# Mutating a minibinder against an isoleucine patch superfamily protein

The target is a Eubacteriales protein of the isoleucine patch superfamily, annotated as a carbonic anhydrase or acetyltransferase, and the sequence may cover only one domain.

Target: MVKKFKNNDPSVFIADGAQLIGDITLGHGASIWYNAVLRADLCPIRVGENTNIQDLCVLHGDSQYSIVLGDRVSVGHRSILHGCEVGDDSVIGMGSTILNGAKIGKNCLIGAGSLITKNTVIPDNTMAFGRPAKIVRTMTEKDIAYNEKNWKEYAMLAEEAVRDS

Starting minibinder: GPLTRRQVEETAAEVAEMVQEYARERGGIEPERKYEVAQQILREMGFTEDQVDEIVMVVINQHAI

Predicted structure:
């Protein structure tokens, strides 16, 4: 029988309706927003520091494909991450689907509504989008700053939400 | 003067629709070309290069083009 996750870090925000099940690690300042589902019943889910998992996201994997999200990652609303890895400081645009074995590097932007197919590798500093996603260009310093603004806004919102709860 | 968040978001939505229409008229185009078309539209609308960069990121992050 798989246990509900119990959070022991007071800096972590878990919104109403979020369902966190099984072997989950949430880093300092991580936030899980309304009605997201993290189901680590078949494999672990690891979420880094200050990473935000936005409303209605689904994170799941299987025995061969766990989920590892780095630090300061933003996972946009209604995304599905199944058995994948995402490097630090990356943004997953809302409504994206990332399938087993996909590895997305650091400082990436995956555009809204993208499909990252099984075992796809997106190198560090890469912008990609589409269904299936294709690499569009290398991320610039401005693009990386845009990603930084995203996680900082969510970290501030999460801190306020923890304080008000 | 500087663009407000609302101006950026509204413009990004308009540009996304224009890119989608452009692509549809051509039976689909590759993502790299969609990115280029978004930039071209914004330049034709009279935005500076810094503004083009800002708005395009919102297009890519918030709209499925």
């Amino acid at each position: 029988m798989v246990k509900k996750f119990k959070n022991n870090d007071p800096s972590v925000f878990i919104a109403d309706g979020a369902q966190l099940i099984g072997d989950i690690t949430l880093g300092h300042g991580a936030s899980i927003w309304y009605n997201a589902v993290l189901r680590a019943d078949l494999c672990p889910i690891r979420v880094g520091e200050n990473t935000n998992i936005q409303d209605l996201c689904v994170l799941h994997g299987d025995s061969q494909y766990s989920i590892v999200l780095g630090d300061r990652v933003s996972v946009g609303h209604r995304s599905i991450l199944h058995g994948c890895e995402v490097g630090d400081d990356s943004v997953i645009g809302m409504g994206s689907t990332i399938l087993n074995g996909a590895k997305i590097g650091k400082n990436c932007l995956i555009g809204a509504g993208s499909l990252i197919t099984k075992n796809t590798v997106i190198p560090d500093n890469t912008m990609a989008f589409g269904r299936p996603a294709k690499i569009v260009r290398t991320m610039t310093e401005k693009d990386i700053a845009y990603n930084e603004k995203n996680w900082k806004e969510y970290a501030m919102l999460a801190e306020e939400a923890v304080r008000d709860s | 003067g500087p663009l407000t968040r609302r101006q950026v978001e509204e413009t990004a939505a308009e540009v996304a629709e224009m890119v989608q229409e452009y692509a549809r008229e051509r039976g689909g185009i590759e993502p790299e070309r969609k990115y280029e078309v978004a930039q071209q539209i914004l330049r034709e609308m009279g935005f500076t290069e810094d503004q083009v960069d800002e708005i395009v990121m919102v297009v890519i992050n918030q709209h499925a083009i």

The binder has 65 residues, so every higher residue number here belongs to the target. The site spans strands carrying M127, F129, K134, V136 and R137, loops carrying L109 and A112, and a helix running through K142, D143, Y146, N147, N150 and E153.

At the start, binder helix 2 rests on the strands through P31, K34 and Y35. Helix 3 brings M57, I60 and N61 against L109 and its surroundings, and the terminal I65 touches F129. Salt bridges join R5 to E153, E30 to K134, and D50 and D53 to K142.

All structures and effects on binding described here come from computation, with no experimental measurement behind them. Each variant is compared with the parent sequence, meaning the best design up to that point.

## M57Y

M57Y, in helix 3, is predicted to improve binding. Methionine lies against L109, M127, D143 and Y146. Tyrosine gives up M127 but keeps the others, and adds hydrogen bonds to N150 and to N147, including its backbone. Nearby, E54 gains contact with Y146 while N61 loses it. A ring tipped with a hydroxyl seems to suit this partly greasy, partly polar spot. The variant becomes the parent sequence.

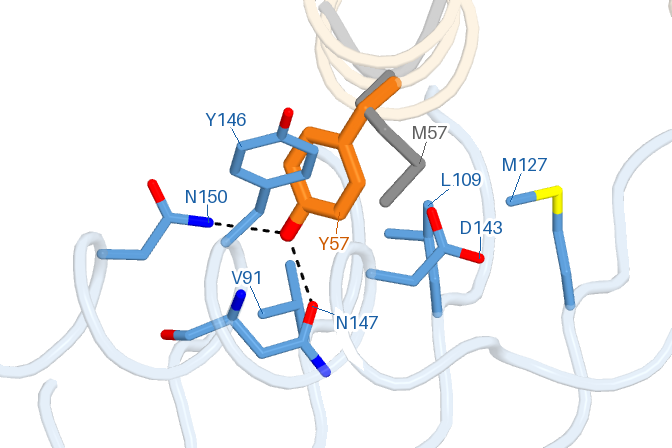
M57Y with the old side chain in gray, the new one in orange, and target residues including L109, Y146, N147 and N150 in blue. Only one of the repeated predictions is pictured each time, with dashes for its possible hydrogen bonds; a bond that most other predictions lack is treated as absent in the text.

## A64K

A64K is predicted to be very harmful. Alanine, in the binder's C-terminal loop, only grazes A112 and G113, and with lysine the complex cannot be modelled reliably. There may be too little room beside this target loop for a long, charged side chain.

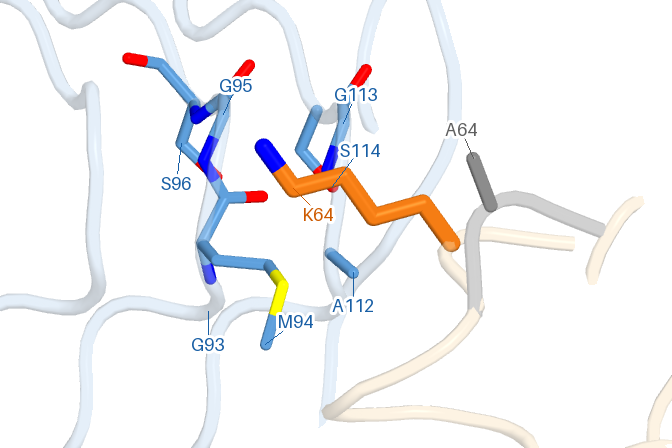
A64K laid onto the parent's pose, near target residues G93, M94, A112 and G113.

## Q62M

Q62M is predicted to be harmless, with no real gain. At the end of helix 3, glutamine and methionine both lean on M94, so the more hydrophobic side chain finds no new partner. The D53 salt bridge to K142 disappears at no evident cost. The parent sequence keeps Q62.

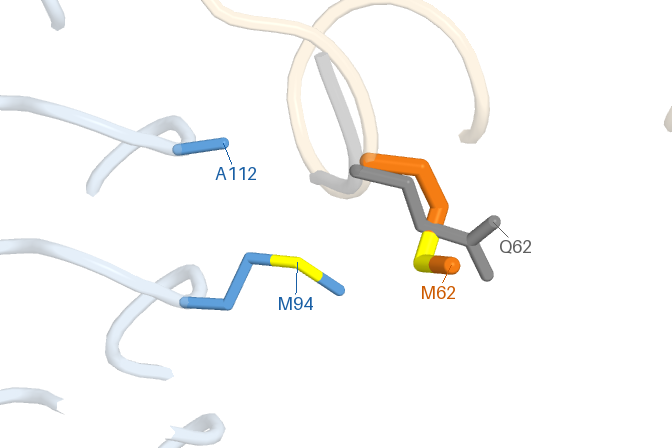
Q62M beside target residues M94 and A112.

## Y35Q

For Y35Q, the prediction is severely impaired binding. In helix 2, tyrosine sits against M127 and R137 and hydrogen-bonds to R137. The glutamine variant has no dependable docked structure. Glutamine can form hydrogen bonds too, so the broad aromatic surface is probably what is missed.

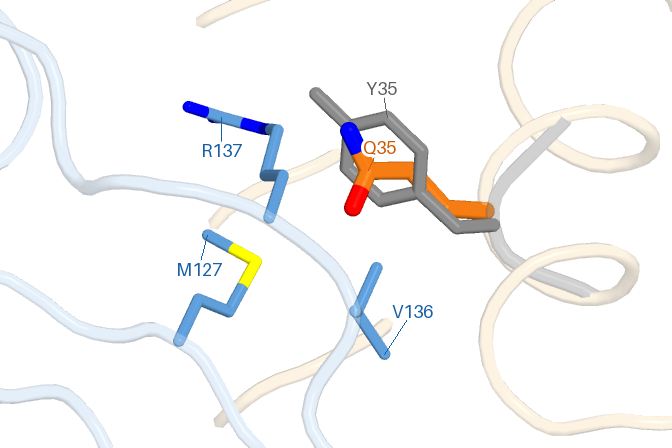
Y35Q placed on the parent's pose, with target residues M127, V136 and R137.

## P31R

P31R is predicted to impair binding greatly. Proline, at the start of helix 2, contacts F129 and K134. Arginine retains both, reaches V136 and hydrogen-bonds to the backbone of F129 and P132, so the contacts do not explain the result. Losing proline's rigidity, or bringing positive charge next to K134, could outweigh these additions.

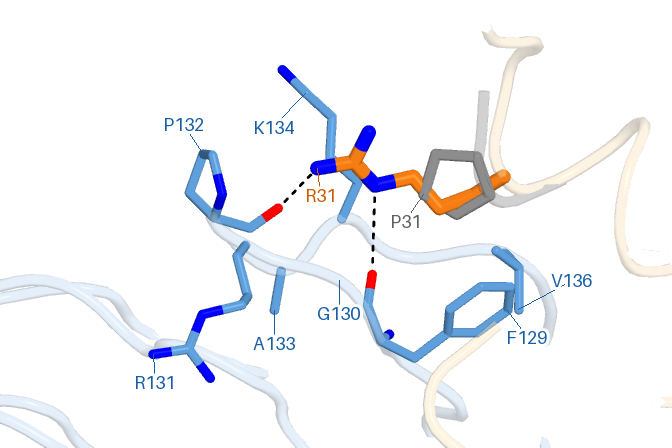
P31R among target residues F129, P132, K134 and V136.

## I60Y

I60Y is also predicted to be very harmful. Isoleucine in helix 3 fits against L109, M127 and F129, and its backbone hydrogen-bonds to that of A112. Tyrosine preserves the backbone bond but trades L109 for V136. Although D53, E54 and Y57 pick up contacts, E30 and D50 lose their salt bridges and Y35 leaves M127. The ring is probably too large for this hydrophobic patch.

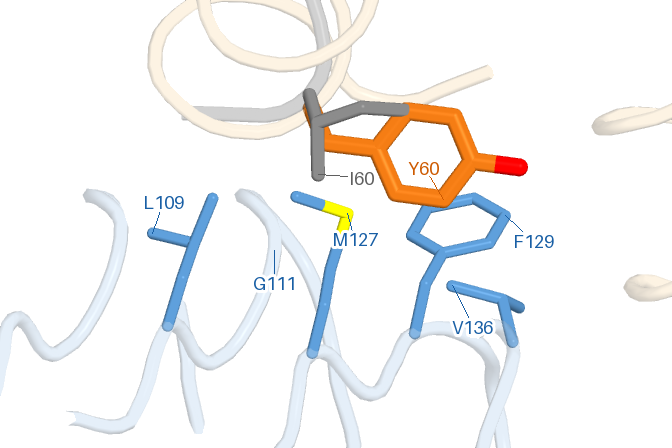
I60Y with target residues L109, M127, F129 and V136.

## R5A

R5A leaves predicted binding about where it was. Shortening this helix 1 residue removes its salt bridge to E153. The E30 and D50 salt bridges and the Y35 contact with M127 also go, while E54 gains a hydrogen bond to Y146. These charge pairs appear dispensable, perhaps because water competes for them. R5 stays in the parent sequence.

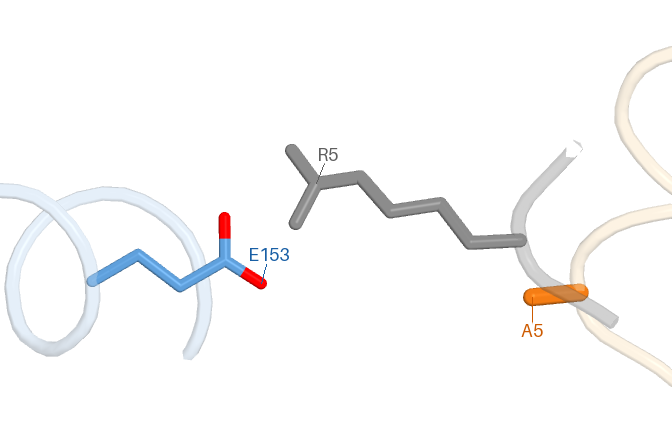
R5A and target residue E153.

## Q62I

Q62I is predicted to be harmless and is not adopted. Branched isoleucine touches M94 just as glutamine does. Elsewhere, E54 gains a hydrogen bond to Y146, while Y35 loses M127 and D53 loses K142. Again, extra hydrophobicity at position 62 earns nothing.

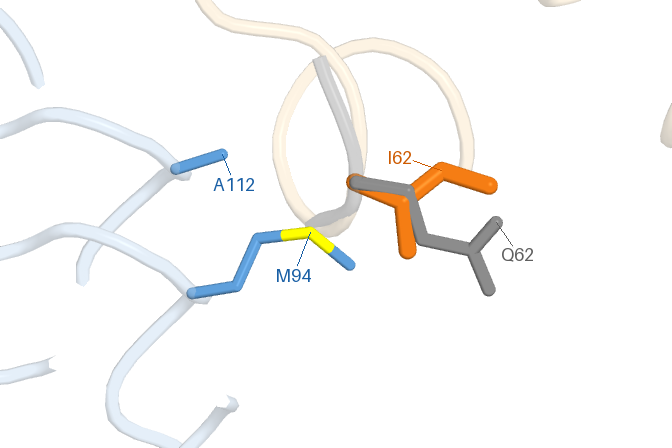
Q62I next to target residues M94 and A112.

## P31Y

P31Y is predicted to be harmful, though less so than P31R. Tyrosine stays on F129 but exchanges K134 for G130 and R131. E54 gains a hydrogen bond to Y146, but around the mutation E30 loses K134, K34 loses F129 and Y35 loses M127. Both a charged and an uncharged replacement fare worse, suggesting that compact, rigid proline helps seat helix 2.

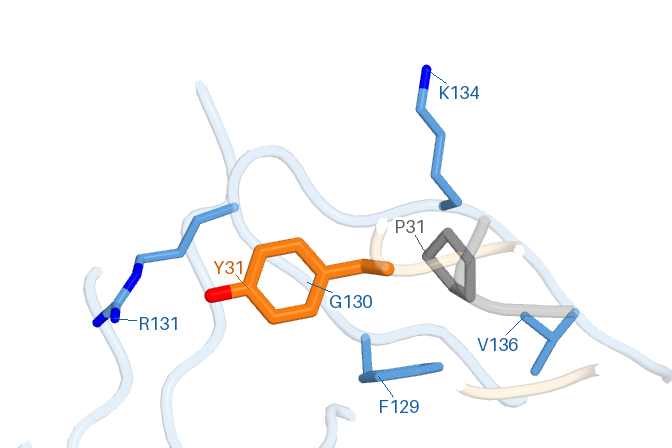
P31Y near target residues F129, G130, R131 and K134.

## I60V

I60V is predicted to be helpful. Valine keeps the contacts with L109, M127 and F129 and the backbone hydrogen bond to A112, so the contacts alone do not account for the gain. One fewer carbon may let helix 3 settle more comfortably, consistent with the poor showing of tyrosine. The parent sequence now carries M57Y+I60V.

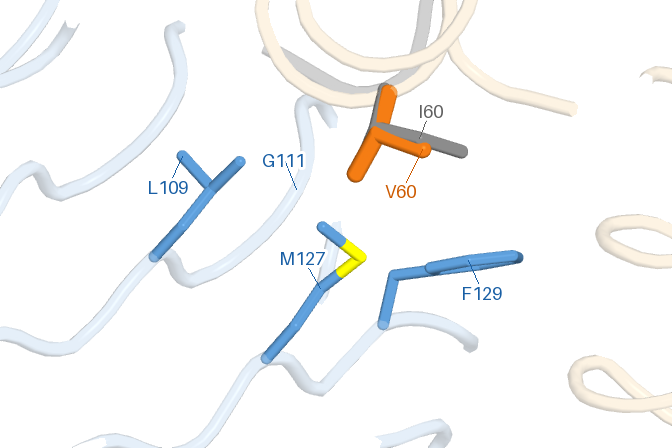
I60V against target residues L109, G111, M127 and F129.

## A64K with V60 in place

On the updated parent sequence, A64K is again predicted to impair binding severely. Alanine still skims A112 and G113, and lysine again leaves the binder's placement uncertain. A residue that makes little contact can evidently still be hard to replace, possibly because its small size matters.

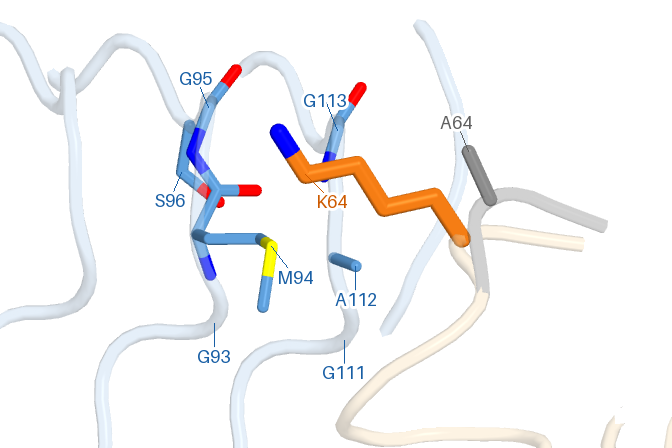
A64K overlaid on the V60 parent's pose, near target residues G93, M94, A112 and G113.

## Q62N

With Q62N, predicted binding is essentially unchanged. In this parent sequence glutamine only brushes M94 and A112, and the shorter asparagine does the same. Position 62 appears to be a tolerant edge of the interface, and glutamine is retained.

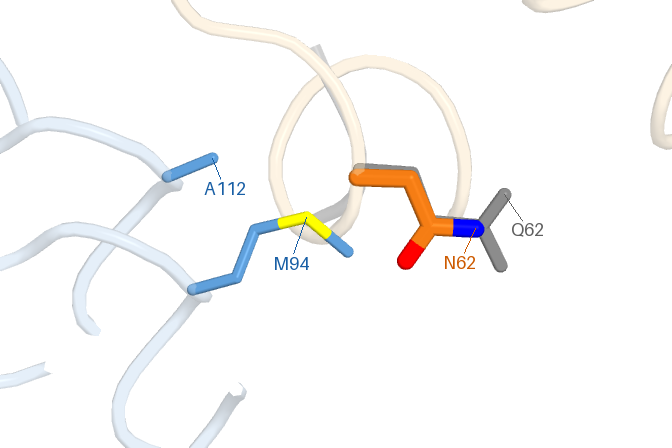
Q62N alongside target residues M94 and A112.

## Y35K

Y35K is predicted to be very harmful. Tyrosine here covers M127, F129, V136 and R137 and hydrogen-bonds to R137, whereas lysine yields no trustworthy model of the complex. Repulsion from R137 may contribute, but neutral glutamine fares badly too, which points to loss of the ring as the shared cause.

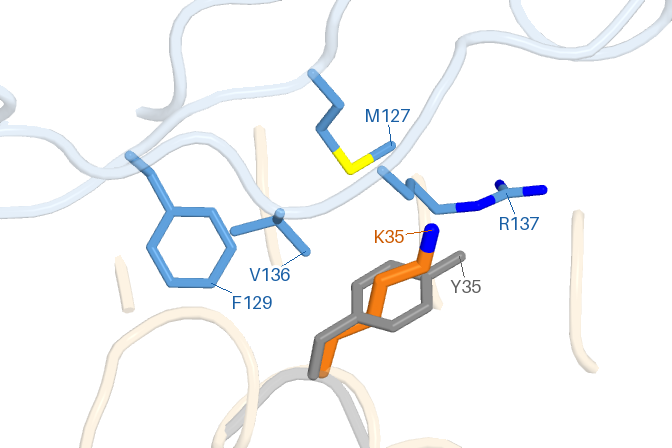
Y35K laid onto the parent's pose, with target residues M127, F129, V136 and R137.

## Y57F

Y57F is predicted to impair binding sharply. Phenylalanine still meets L109, D143 and Y146 but cannot make the hydrogen bonds to N147 and N150, and Y35 also slips off V136. Since the mutation removes only the hydroxyl, it suggests that those polar bonds, more than ring bulk, underlie the benefit of M57Y.

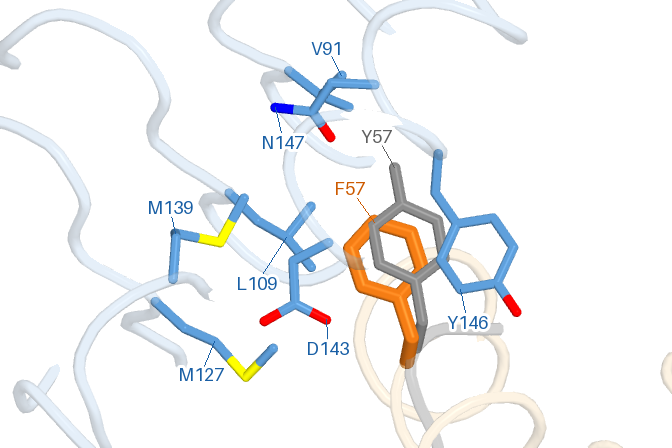
Y57F among target residues L109, D143, Y146 and N147.

## I65L

I65L is predicted to be harmless. At the binder's C-terminus, leucine rests on F129 as isoleucine does, so the exact branching seems unimportant. With nothing gained, the parent sequence keeps I65.

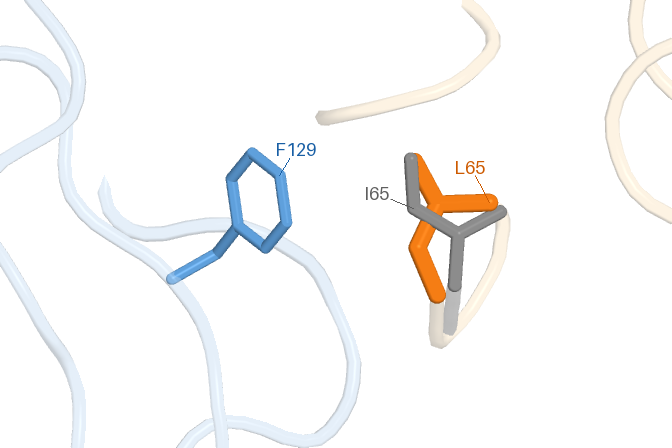
I65L beside target residue F129.

## I65E

I65E is predicted to be strongly harmful. Glutamate leaves F129 and makes only glancing contact with A112 and G113, while A64 moves against G111 and F129. A carboxylate is a poor partner for the face of a phenyl ring. Together with I65L, this suggests that the tail needs a hydrophobic side chain here.

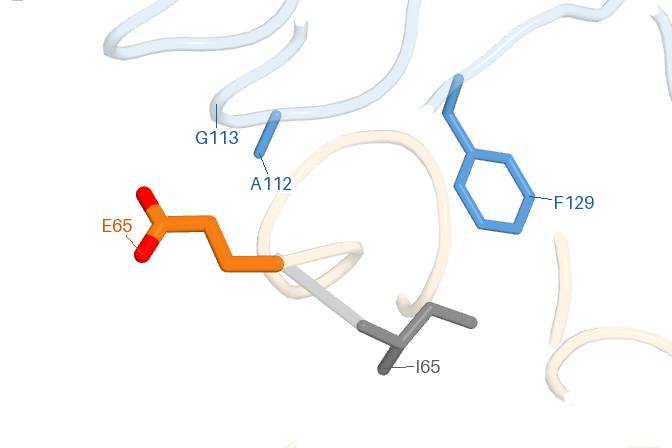
I65E with target residues A112, G113 and F129.

## V58F

V58F is predicted to improve binding. Valine in helix 3 has no lasting contact with the target, whereas phenylalanine reaches Y146. P31 also gains G130, E32 meets K134 and D53 forms a backbone hydrogen bond with R137. Y35 loses M127, and the D50 and D53 salt bridges to K142 disappear. The new contact between aromatic rings is a plausible source of the gain. F58 joins the parent sequence.

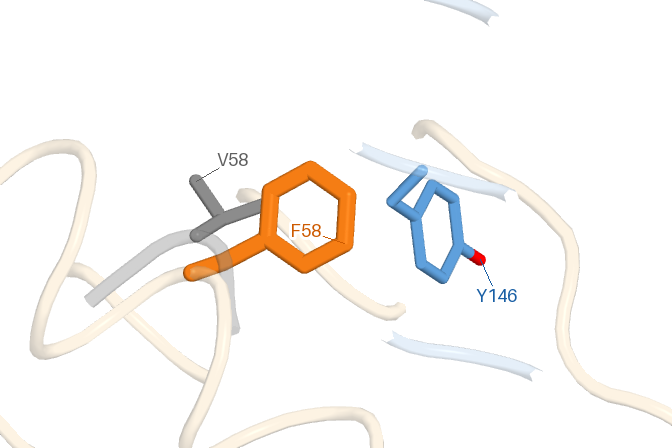
V58F next to target residue Y146.

## H63F

H63F makes no appreciable difference to predicted binding. In the C-terminal loop, histidine and phenylalanine both just skim A112. Unlike at position 58, the phenyl ring finds no substantial surface to cover, and H63 is kept.

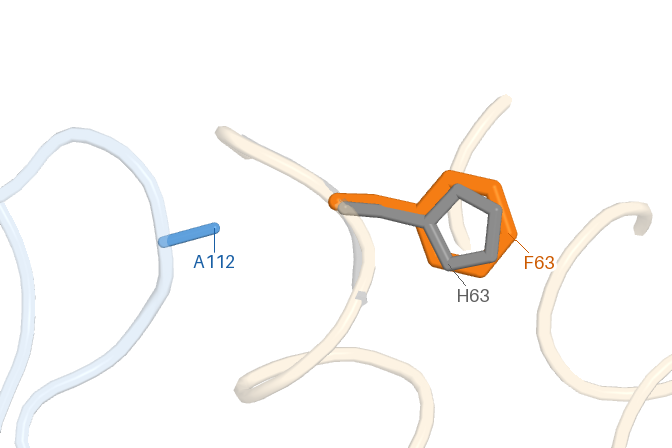
H63F near target residue A112.

## V60S

V60S is predicted to be harmful. Serine keeps F129 and the backbone hydrogen bond to A112 but loses L109 and M127, and K34 comes away from F129. It is probably too small and polar to cover the patch that valine fits and tyrosine seems to crowd. V60 stays.

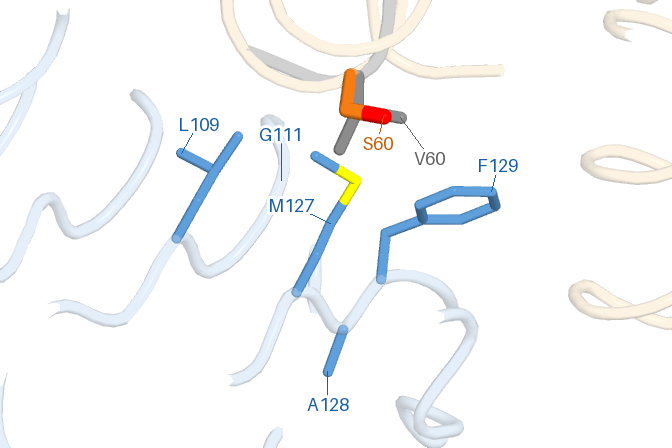
V60S with target residues L109, M127 and F129.

## The resulting design

The best design carries M57Y+V58F+I60V. It is predicted to bind much better than the starting minibinder, and its interface is modelled with confidence.

Final sequence: GPLTRRQVEETAAEVAEMVQEYARERGGIEPERKYEVAQQILREMGFTEDQVDEIVYFVVNQHAI

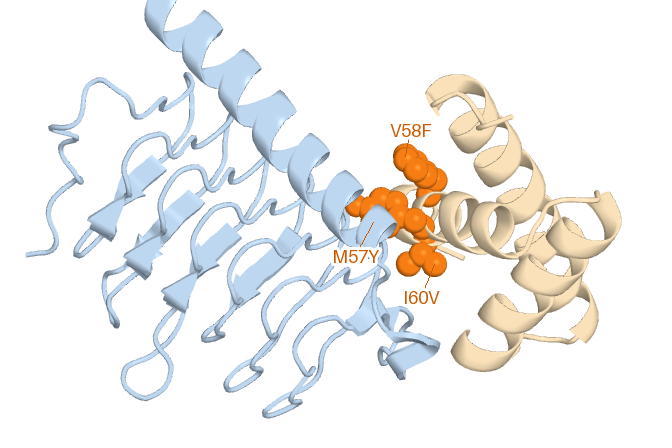
The whole final complex, with the target in pale blue, the binder in pale orange and the mutated side chains as orange spheres.

## What this target wants from a binder

The predictions favor hydrophobic cover for the target's L109, M127 and F129, with well-placed polar bonds around it. On binder helix 3, position 60 does best with a small aliphatic side chain: valine beats isoleucine, while tyrosine and serine fall short. Position 57 favors tyrosine, whose hydroxyl reaches N147 and N150, and position 58 benefits from a phenylalanine against Y146.

On helix 2, the models favor proline at position 31 and tyrosine at position 35, the latter lying across the target's strands and bonding to R137. In the tail, they favor alanine over lysine at position 64, and isoleucine or leucine at position 65 against F129.

Positions 5, 62 and 63 tolerate the replacements tried, and several salt bridges come and go without an evident penalty. The changes to avoid, by these predictions, are large side chains at 31 or 60, a small polar one at 60, loss of the ring at 35 or the hydroxyl at 57, and charged residues at 64 or 65.